Sequential edits to a nanobody against a response regulator from Enterobacterales

The target was a response regulator from Enterobacterales, possibly a single domain of it.

Target sequence: MNKALVGKKILIIDDEVVFRTMLTEYFSHEKACVYATDNGSQALLLLEEGLRPDLILCDIRMPVMNGPTFLCHLEQRHWSFPCYCYFMY
Starting nanobody, the first template, numbered sequentially: QVQLQESGGGLVQPGGSLRLSCAASGSLFSIFSMGWYRQTPGNQRELVATISDDGNTVYADSLKGRFTISRENAENTVYLQMNSLKPEDTAIYYCKYADRKSPSDYTYYWGQGTQVTVSS

Folding the sequences together gives this model.
């Protein structure tokens, strides 16, 4: 068990159910608190409602709001969450 | 069923203070945020303040310094201390809880609202 992840809030943004489920299962097994979303707009809503993640994992290509656009919204709000965008096929 | 009940509203003179409270009944899973919103007739609800499950707070810019949000973890209770009240603070105040039922399942609950009236 990776103790560095215990209790950490991980926000996952990925429109592909297979990848979203795989990441959710991995981090949940490591005892992190996972918040999984299928688009950037839903993720922004969670942040606006008060979620303060320790890490955001964001897919680059998404149909509603892509990763780069989501990052622009974070910057505009001066949110400095660690965010990593990824690309998987 | 989850129900939220606000209390502490009422009539107060300008410059006065009120403390709102909100308590939840029913089955909640993992609350990640609690907050207060307010609404005047003909307008959308606007944010007043939120507090996260780890204690981080956010306030509407115009209210900063006059209002303080706090929480009591053991009872899932959120409070709003309102000081130096002005007539423009007159509104219905609603509490809102954000609950994470599972990693991809979020539910938001609203209270019924409590009237705050600031008038001489």

The structures and effects described here all come from computational prediction, not measurement, and real binding may differ.

Round 1. Two CDR3 edits were made together, R100L and P103L. In the template, the R100 side chain hydrogen-bonded to the backbone of the target's V34 and packed against Y35. P103 rested on the target's T24 and V34 and shared a backbone-to-backbone hydrogen bond with A36. The pair brought a large predicted loss, and the template was kept. The variant was not placed reliably, so no new contacts could be read. Leucine cannot replace arginine's side-chain hydrogen bond, which may have contributed, but the two edits were not separated.

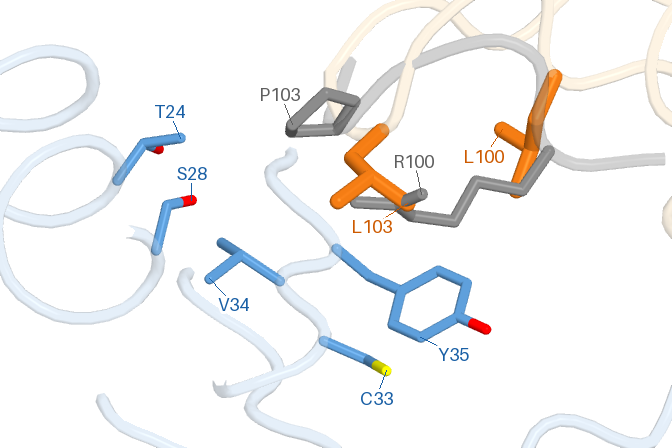
Close-up of R100L and P103L, with the old side chains in gray, the new ones in orange and target residues T24, V34 and Y35 among those in blue. These views use one predicted model apiece and draw its polar contacts as dashes; the description keeps to bonds found in a majority of the models.

Round 2. The edit was S33A, in CDR1. S33 hydrogen-bonded to the backbone of the target's E49 and packed against G50. Predicted affinity was essentially unchanged, and the template stayed as it was. A33 still packed against G50 but had no hydroxyl with which to keep the hydrogen bond, which suggests that this bond counted for little in the prediction.

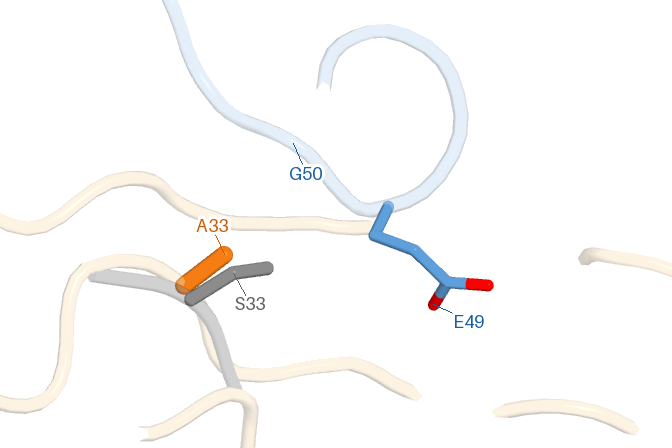
Close-up of S33A beside target residues E49 and G50.

Round 3. S33A was tried again, now with V58R in CDR2. V58 had made only marginal contact with the target's R52. Together the edits were predicted to improve binding clearly, and both were carried into the template. R58 hydrogen-bonded to the backbone of the target's L47 and packed against W79, while A33 stayed against G50. As S33A alone had changed nothing, the gain probably depended on V58R, whose longer, polar side chain reached residues that valine did not.

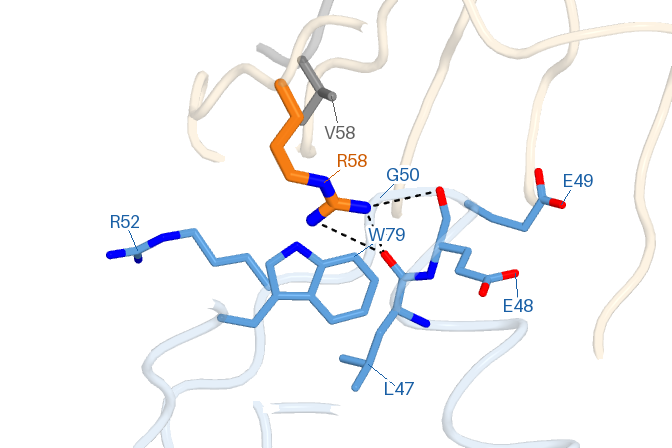
Close-up of V58R, with target residues L47, R52 and W79 among those drawn.

Round 4. Y108R, in CDR3, replaced a tyrosine that packed against the target's E49. The modelled interface deteriorated sharply, so Y108 was retained. No dependable placement was obtained for the variant. The charges do not explain this, since arginine would be expected to suit an acidic neighbor.

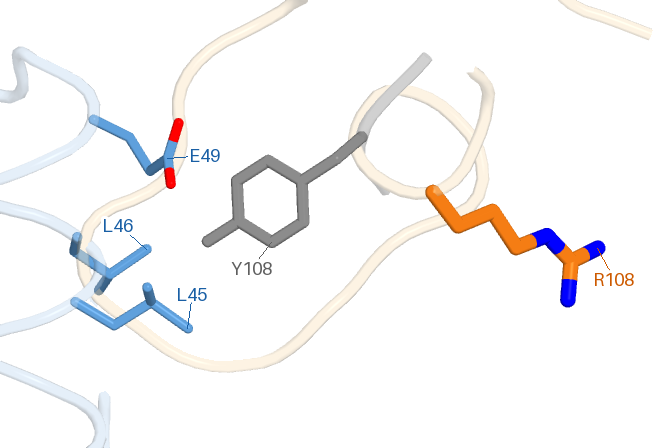
Close-up of Y108R, laid onto the earlier design's pose, near target residues L45, L46 and E49.

Round 5. D53S in CDR2 was combined with R100L in CDR3. D53 formed a salt bridge with the target's K9. R100 packed against C33 and Y35 and hydrogen-bonded to the backbone of V34. A large loss in affinity was predicted, and neither edit was adopted. The new contacts could not be resolved. Serine carries no charge to pair with K9, and leucine cannot make arginine's hydrogen bond; either change, or both, may have been responsible.

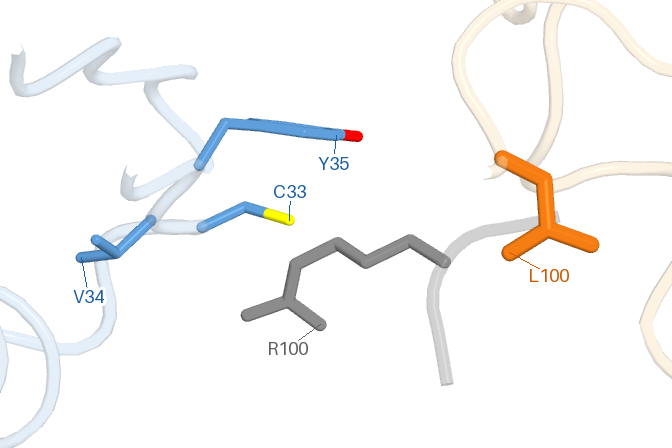
Close-up of R100L, laid onto the earlier design's pose, near target residues C33, V34 and Y35.

Round 6. The edit was N56H, in CDR2, where N56 packed against the target's R52. Binding was predicted to improve by a clear margin, and H56 entered the template. The histidine kept the packing on R52. Elsewhere, Y37 no longer hydrogen-bonded to the target's E49, and D54 no longer formed its salt bridge with K9. These contacts do not account for the gain, although the larger aromatic ring may have suited R52 better.

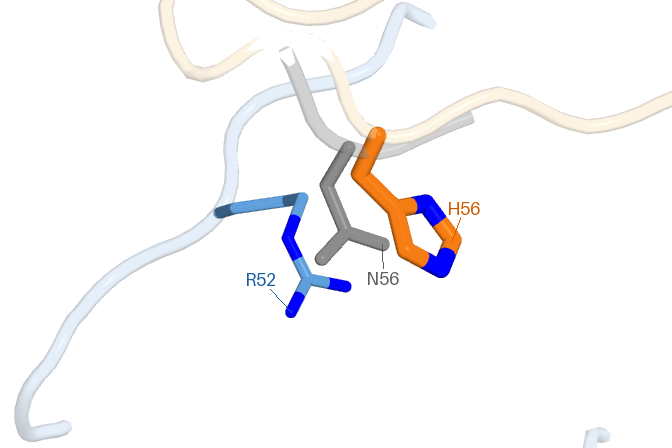
Close-up of N56H beside target residue R52.

Round 7. S52A altered another CDR2 residue that packed against the target's R52. The prediction showed no meaningful change, and S52 was kept. A52 still packed on R52, so the hydroxyl was apparently not needed there. R58 lost its packing on W79, and K96 lost its packing on E49, without a visible penalty in the predicted outcome.

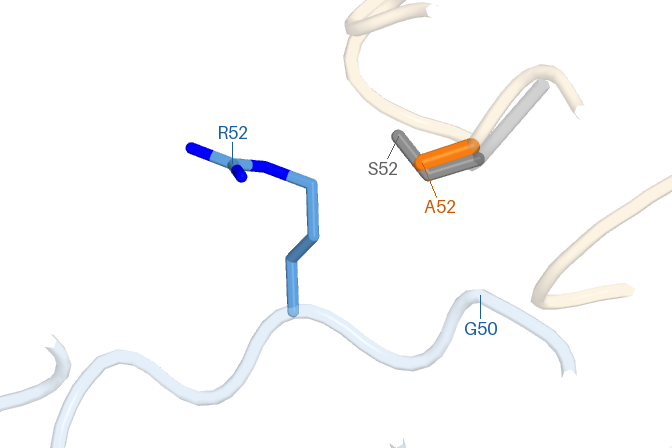
Close-up of S52A beside target residues G50 and R52.

Round 8. S30N, in CDR1, was paired with Y108R, the edit from round 4. S30 had no steady contact with the target, and Y108 packed against E49. This time the modelled interface improved plainly, and both edits joined the template. R108 packed against E49 and formed a salt bridge with it, N30 came only loosely near C33 and Y35, and the binder's T50 now packed against E49. The opposite charges on R108 and E49 offer a likely reason. Why the same edit had failed earlier is unclear: H56 and N30 were both new to its surroundings, and neither was isolated as the cause.

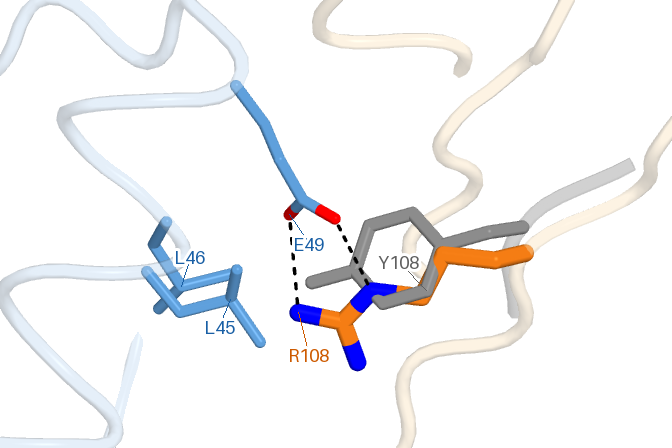
Close-up of Y108R, with target residues L45, L46 and E49.

Round 9. F29S in CDR1 and A98H in CDR3 were introduced together. F29 had no steady target contact, and A98 only grazed the target's E49. The pair was predicted to impair binding severely, leaving the template unchanged. The variant had no trustworthy placement. The contacts do not explain the loss; replacing a large aromatic residue with small, polar serine may have disturbed the binder itself.

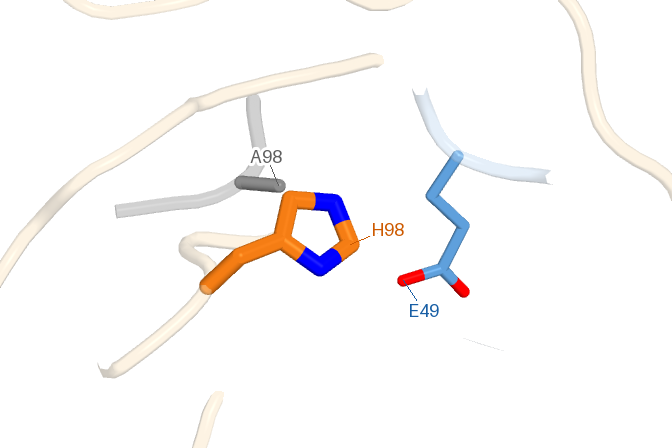
Close-up of A98H near target residue E49.

Round 10. A98H returned, this time with M34E in CDR1. Both A98 and M34 had touched the target's E49 only lightly. Predicted affinity held level, and neither edit was taken up. H98 hydrogen-bonded to E49 and packed against it, whereas E34 had no steady contact. S52 gained a hydrogen bond to the backbone of G50, but K96 and R108 lost their packing on E49. Gains and losses around E49 may have offset one another. The result also cast more suspicion on F29S than on A98H in round 9, without settling the matter.

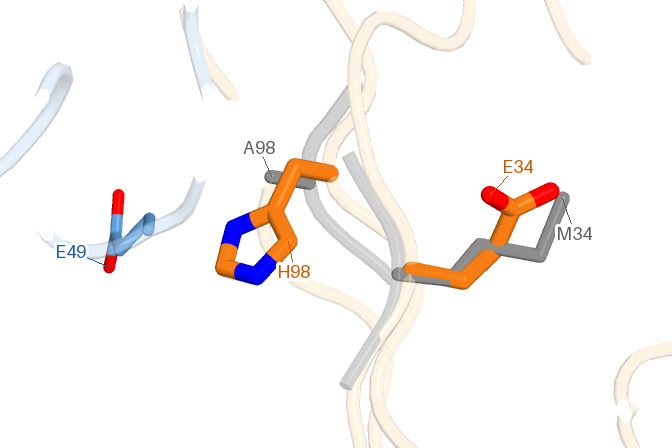
Close-up of M34E and A98H near target residue E49.

Round 11. D53R was combined with P103N. D53 held its salt bridge with the target's K9, while P103 packed on T24 and V34 and kept the backbone hydrogen bond with A36. The outcome was a large predicted loss, and both original residues remained. No reliable contacts were available for the variant. Arginine would place a positive charge near positively charged K9, a plausible fault, but P103N could equally have contributed.

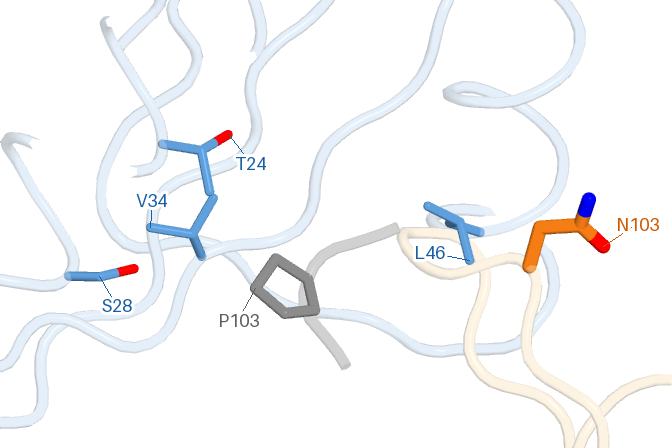
Close-up of P103N, laid onto the earlier design's pose, with target residues T24, V34 and L46 among those drawn.

Round 12. H56N, which undid the edit of round 6, was made alongside Y106F in CDR3. H56 hydrogen-bonded to the target's R52 and packed against it. Y106 packed on Y35 and L46 and hydrogen-bonded to the backbone of A36. Predicted affinity fell steeply, and the template kept H56 and Y106. The variant could not be placed with confidence. Phenylalanine retains the aromatic ring but lacks the hydroxyl needed for the hydrogen bond; how much each edit cost remains unknown.

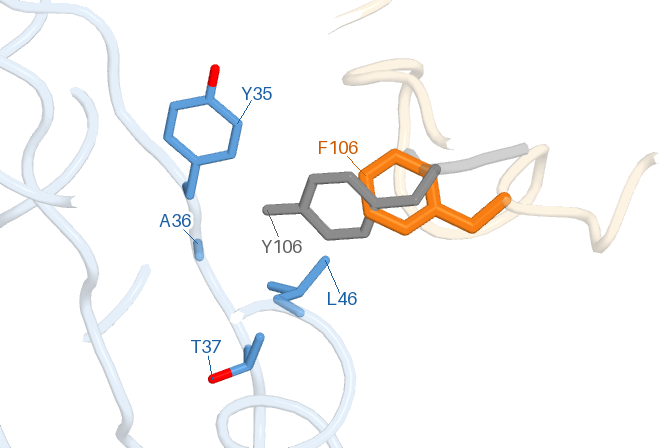
Close-up of Y106F, laid onto the earlier design's pose, with target residues Y35, A36 and L46 among those drawn.

Round 13. Y106M tested the same tyrosine alone, with its packing on the target's Y35 and L46 and its hydrogen bond to the backbone of A36. The modelled interface deteriorated greatly, and Y106 stayed. Again, no new contacts could be read. Methionine is hydrophobic but has neither the aromatic ring nor the hydroxyl, so bulk alone was probably not enough.

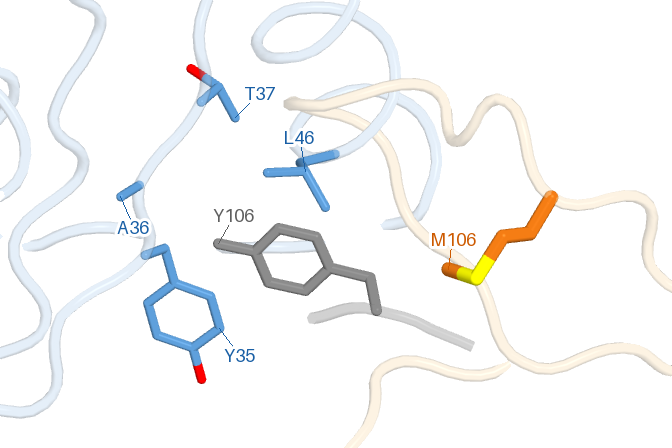
Close-up of Y106M, laid onto the earlier design's pose, with target residues Y35, A36 and L46 among those drawn.

Round 14. D54N in CDR2 was joined by S104N in CDR3. D54 now formed a salt bridge with the target's R52, and S104 lay at the margin of A36. The two together were expected to weaken binding greatly, and neither was kept. The variant's pose was too uncertain to interpret. Asparagine has no charge with which to maintain the salt bridge, a likely but unisolated cause.

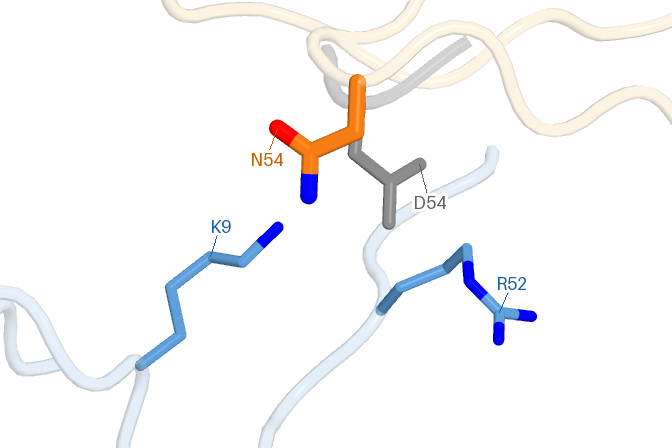
Close-up of D54N, laid onto the earlier design's pose, near target residues K9 and R52.

Round 15. Y106Q and R108H changed two CDR3 residues. Y106 had its contacts with the target's Y35, L46 and A36, and R108 packed against E49 and formed a salt bridge with it. A large predicted loss followed, and the template was unchanged. Q106 still packed on L46 but hydrogen-bonded to E49 rather than A36. H108 hydrogen-bonded to E49, and S52 to the backbone of G50. These polar contacts apparently did not make up for the lost aromatic packing and salt bridge, though the edits' shares could not be divided.

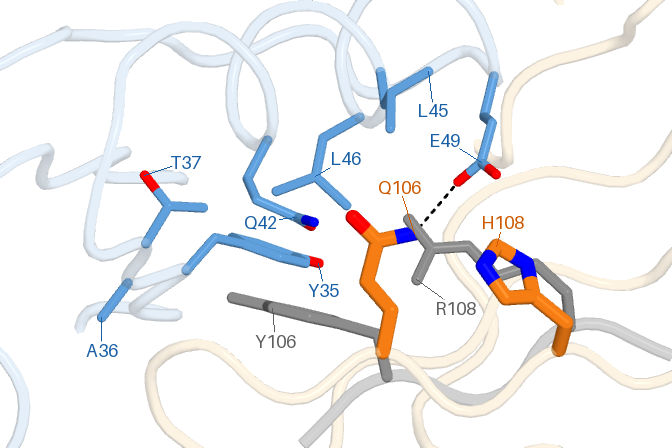
Close-up of Y106Q and R108H, with target residues Y35, A36, L46 and E49 among those drawn.

Round 16. Y106R was made alone, again replacing the tyrosine that met the target's Y35, L46 and the backbone of A36. It was predicted to impair binding severely, and the template stood. R106 packed on L45 and formed a salt bridge with E49. F32 gained packing on E49 and G50, and S52 a hydrogen bond to the backbone of G50. T50 lost its packing on E49, R100 on C33 and P103 on T24. The added charge pairing evidently did not compensate in the prediction for the loss of tyrosine's mixed aromatic and polar contacts.

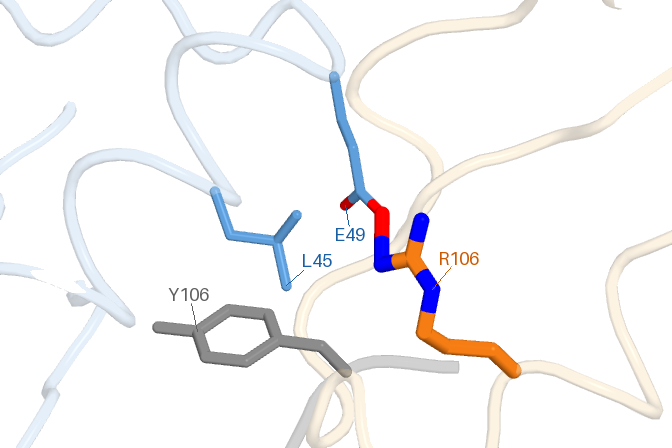
Close-up of Y106R, with the old binder laid onto the new pose, near target residues L45 and E49.

The best design overall was the template formed in round 8, carrying S30N, S33A, N56H, V58R and Y108R. Its predicted gain over the starting nanobody was large, although confidence in the modelled interface was only moderate.

Final nanobody: QVQLQESGGGLVQPGGSLRLSCAASGSLFNIFAMGWYRQTPGNQRELVATISDDGHTRYADSLKGRFTISRENAENTVYLQMNSLKPEDTAIYYCKYADRKSPSDYTRYWGQGTQVTVSS

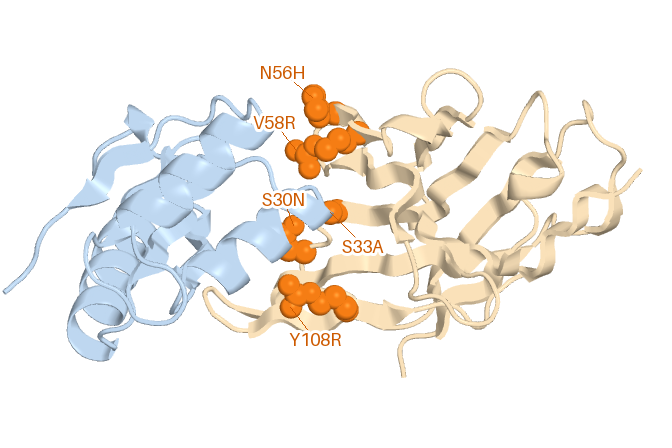
The whole final complex, with the target in pale blue, the binder in pale orange and the side chains that differ from the start as orange spheres.

What this target wants from a binder, according to the predictions, is an aromatic and polar center flanked by matched charges. At the center, they favor tyrosine at position 106, set against the target's Y35 and L46 and bonded to the backbone of A36. Methionine and arginine each failed there alone; phenylalanine and glutamine failed only in company, so their own costs are less certain. R100 and P103 are best kept beside the strand containing V34 and A36, although every edit to them was tested with another.

Around this center, the predictions favor acidic residues at 53 and 54, facing the target's K9 and R52, with the same reservation about paired edits. Histidine at 56 suits R52, and arginine at 58 can reach L47 and W79. Arginine at 108 suits acidic E49 in the final design, but its earlier failure shows that this depends on the surrounding sequence. Positions 33 and 52 tolerate alanine. What the predictions advise against is giving up the tyrosine at 106 for a new charge, removing or reversing the acidic charges near K9 and R52, and assuming that a residue without target contacts, such as F29, can be changed freely.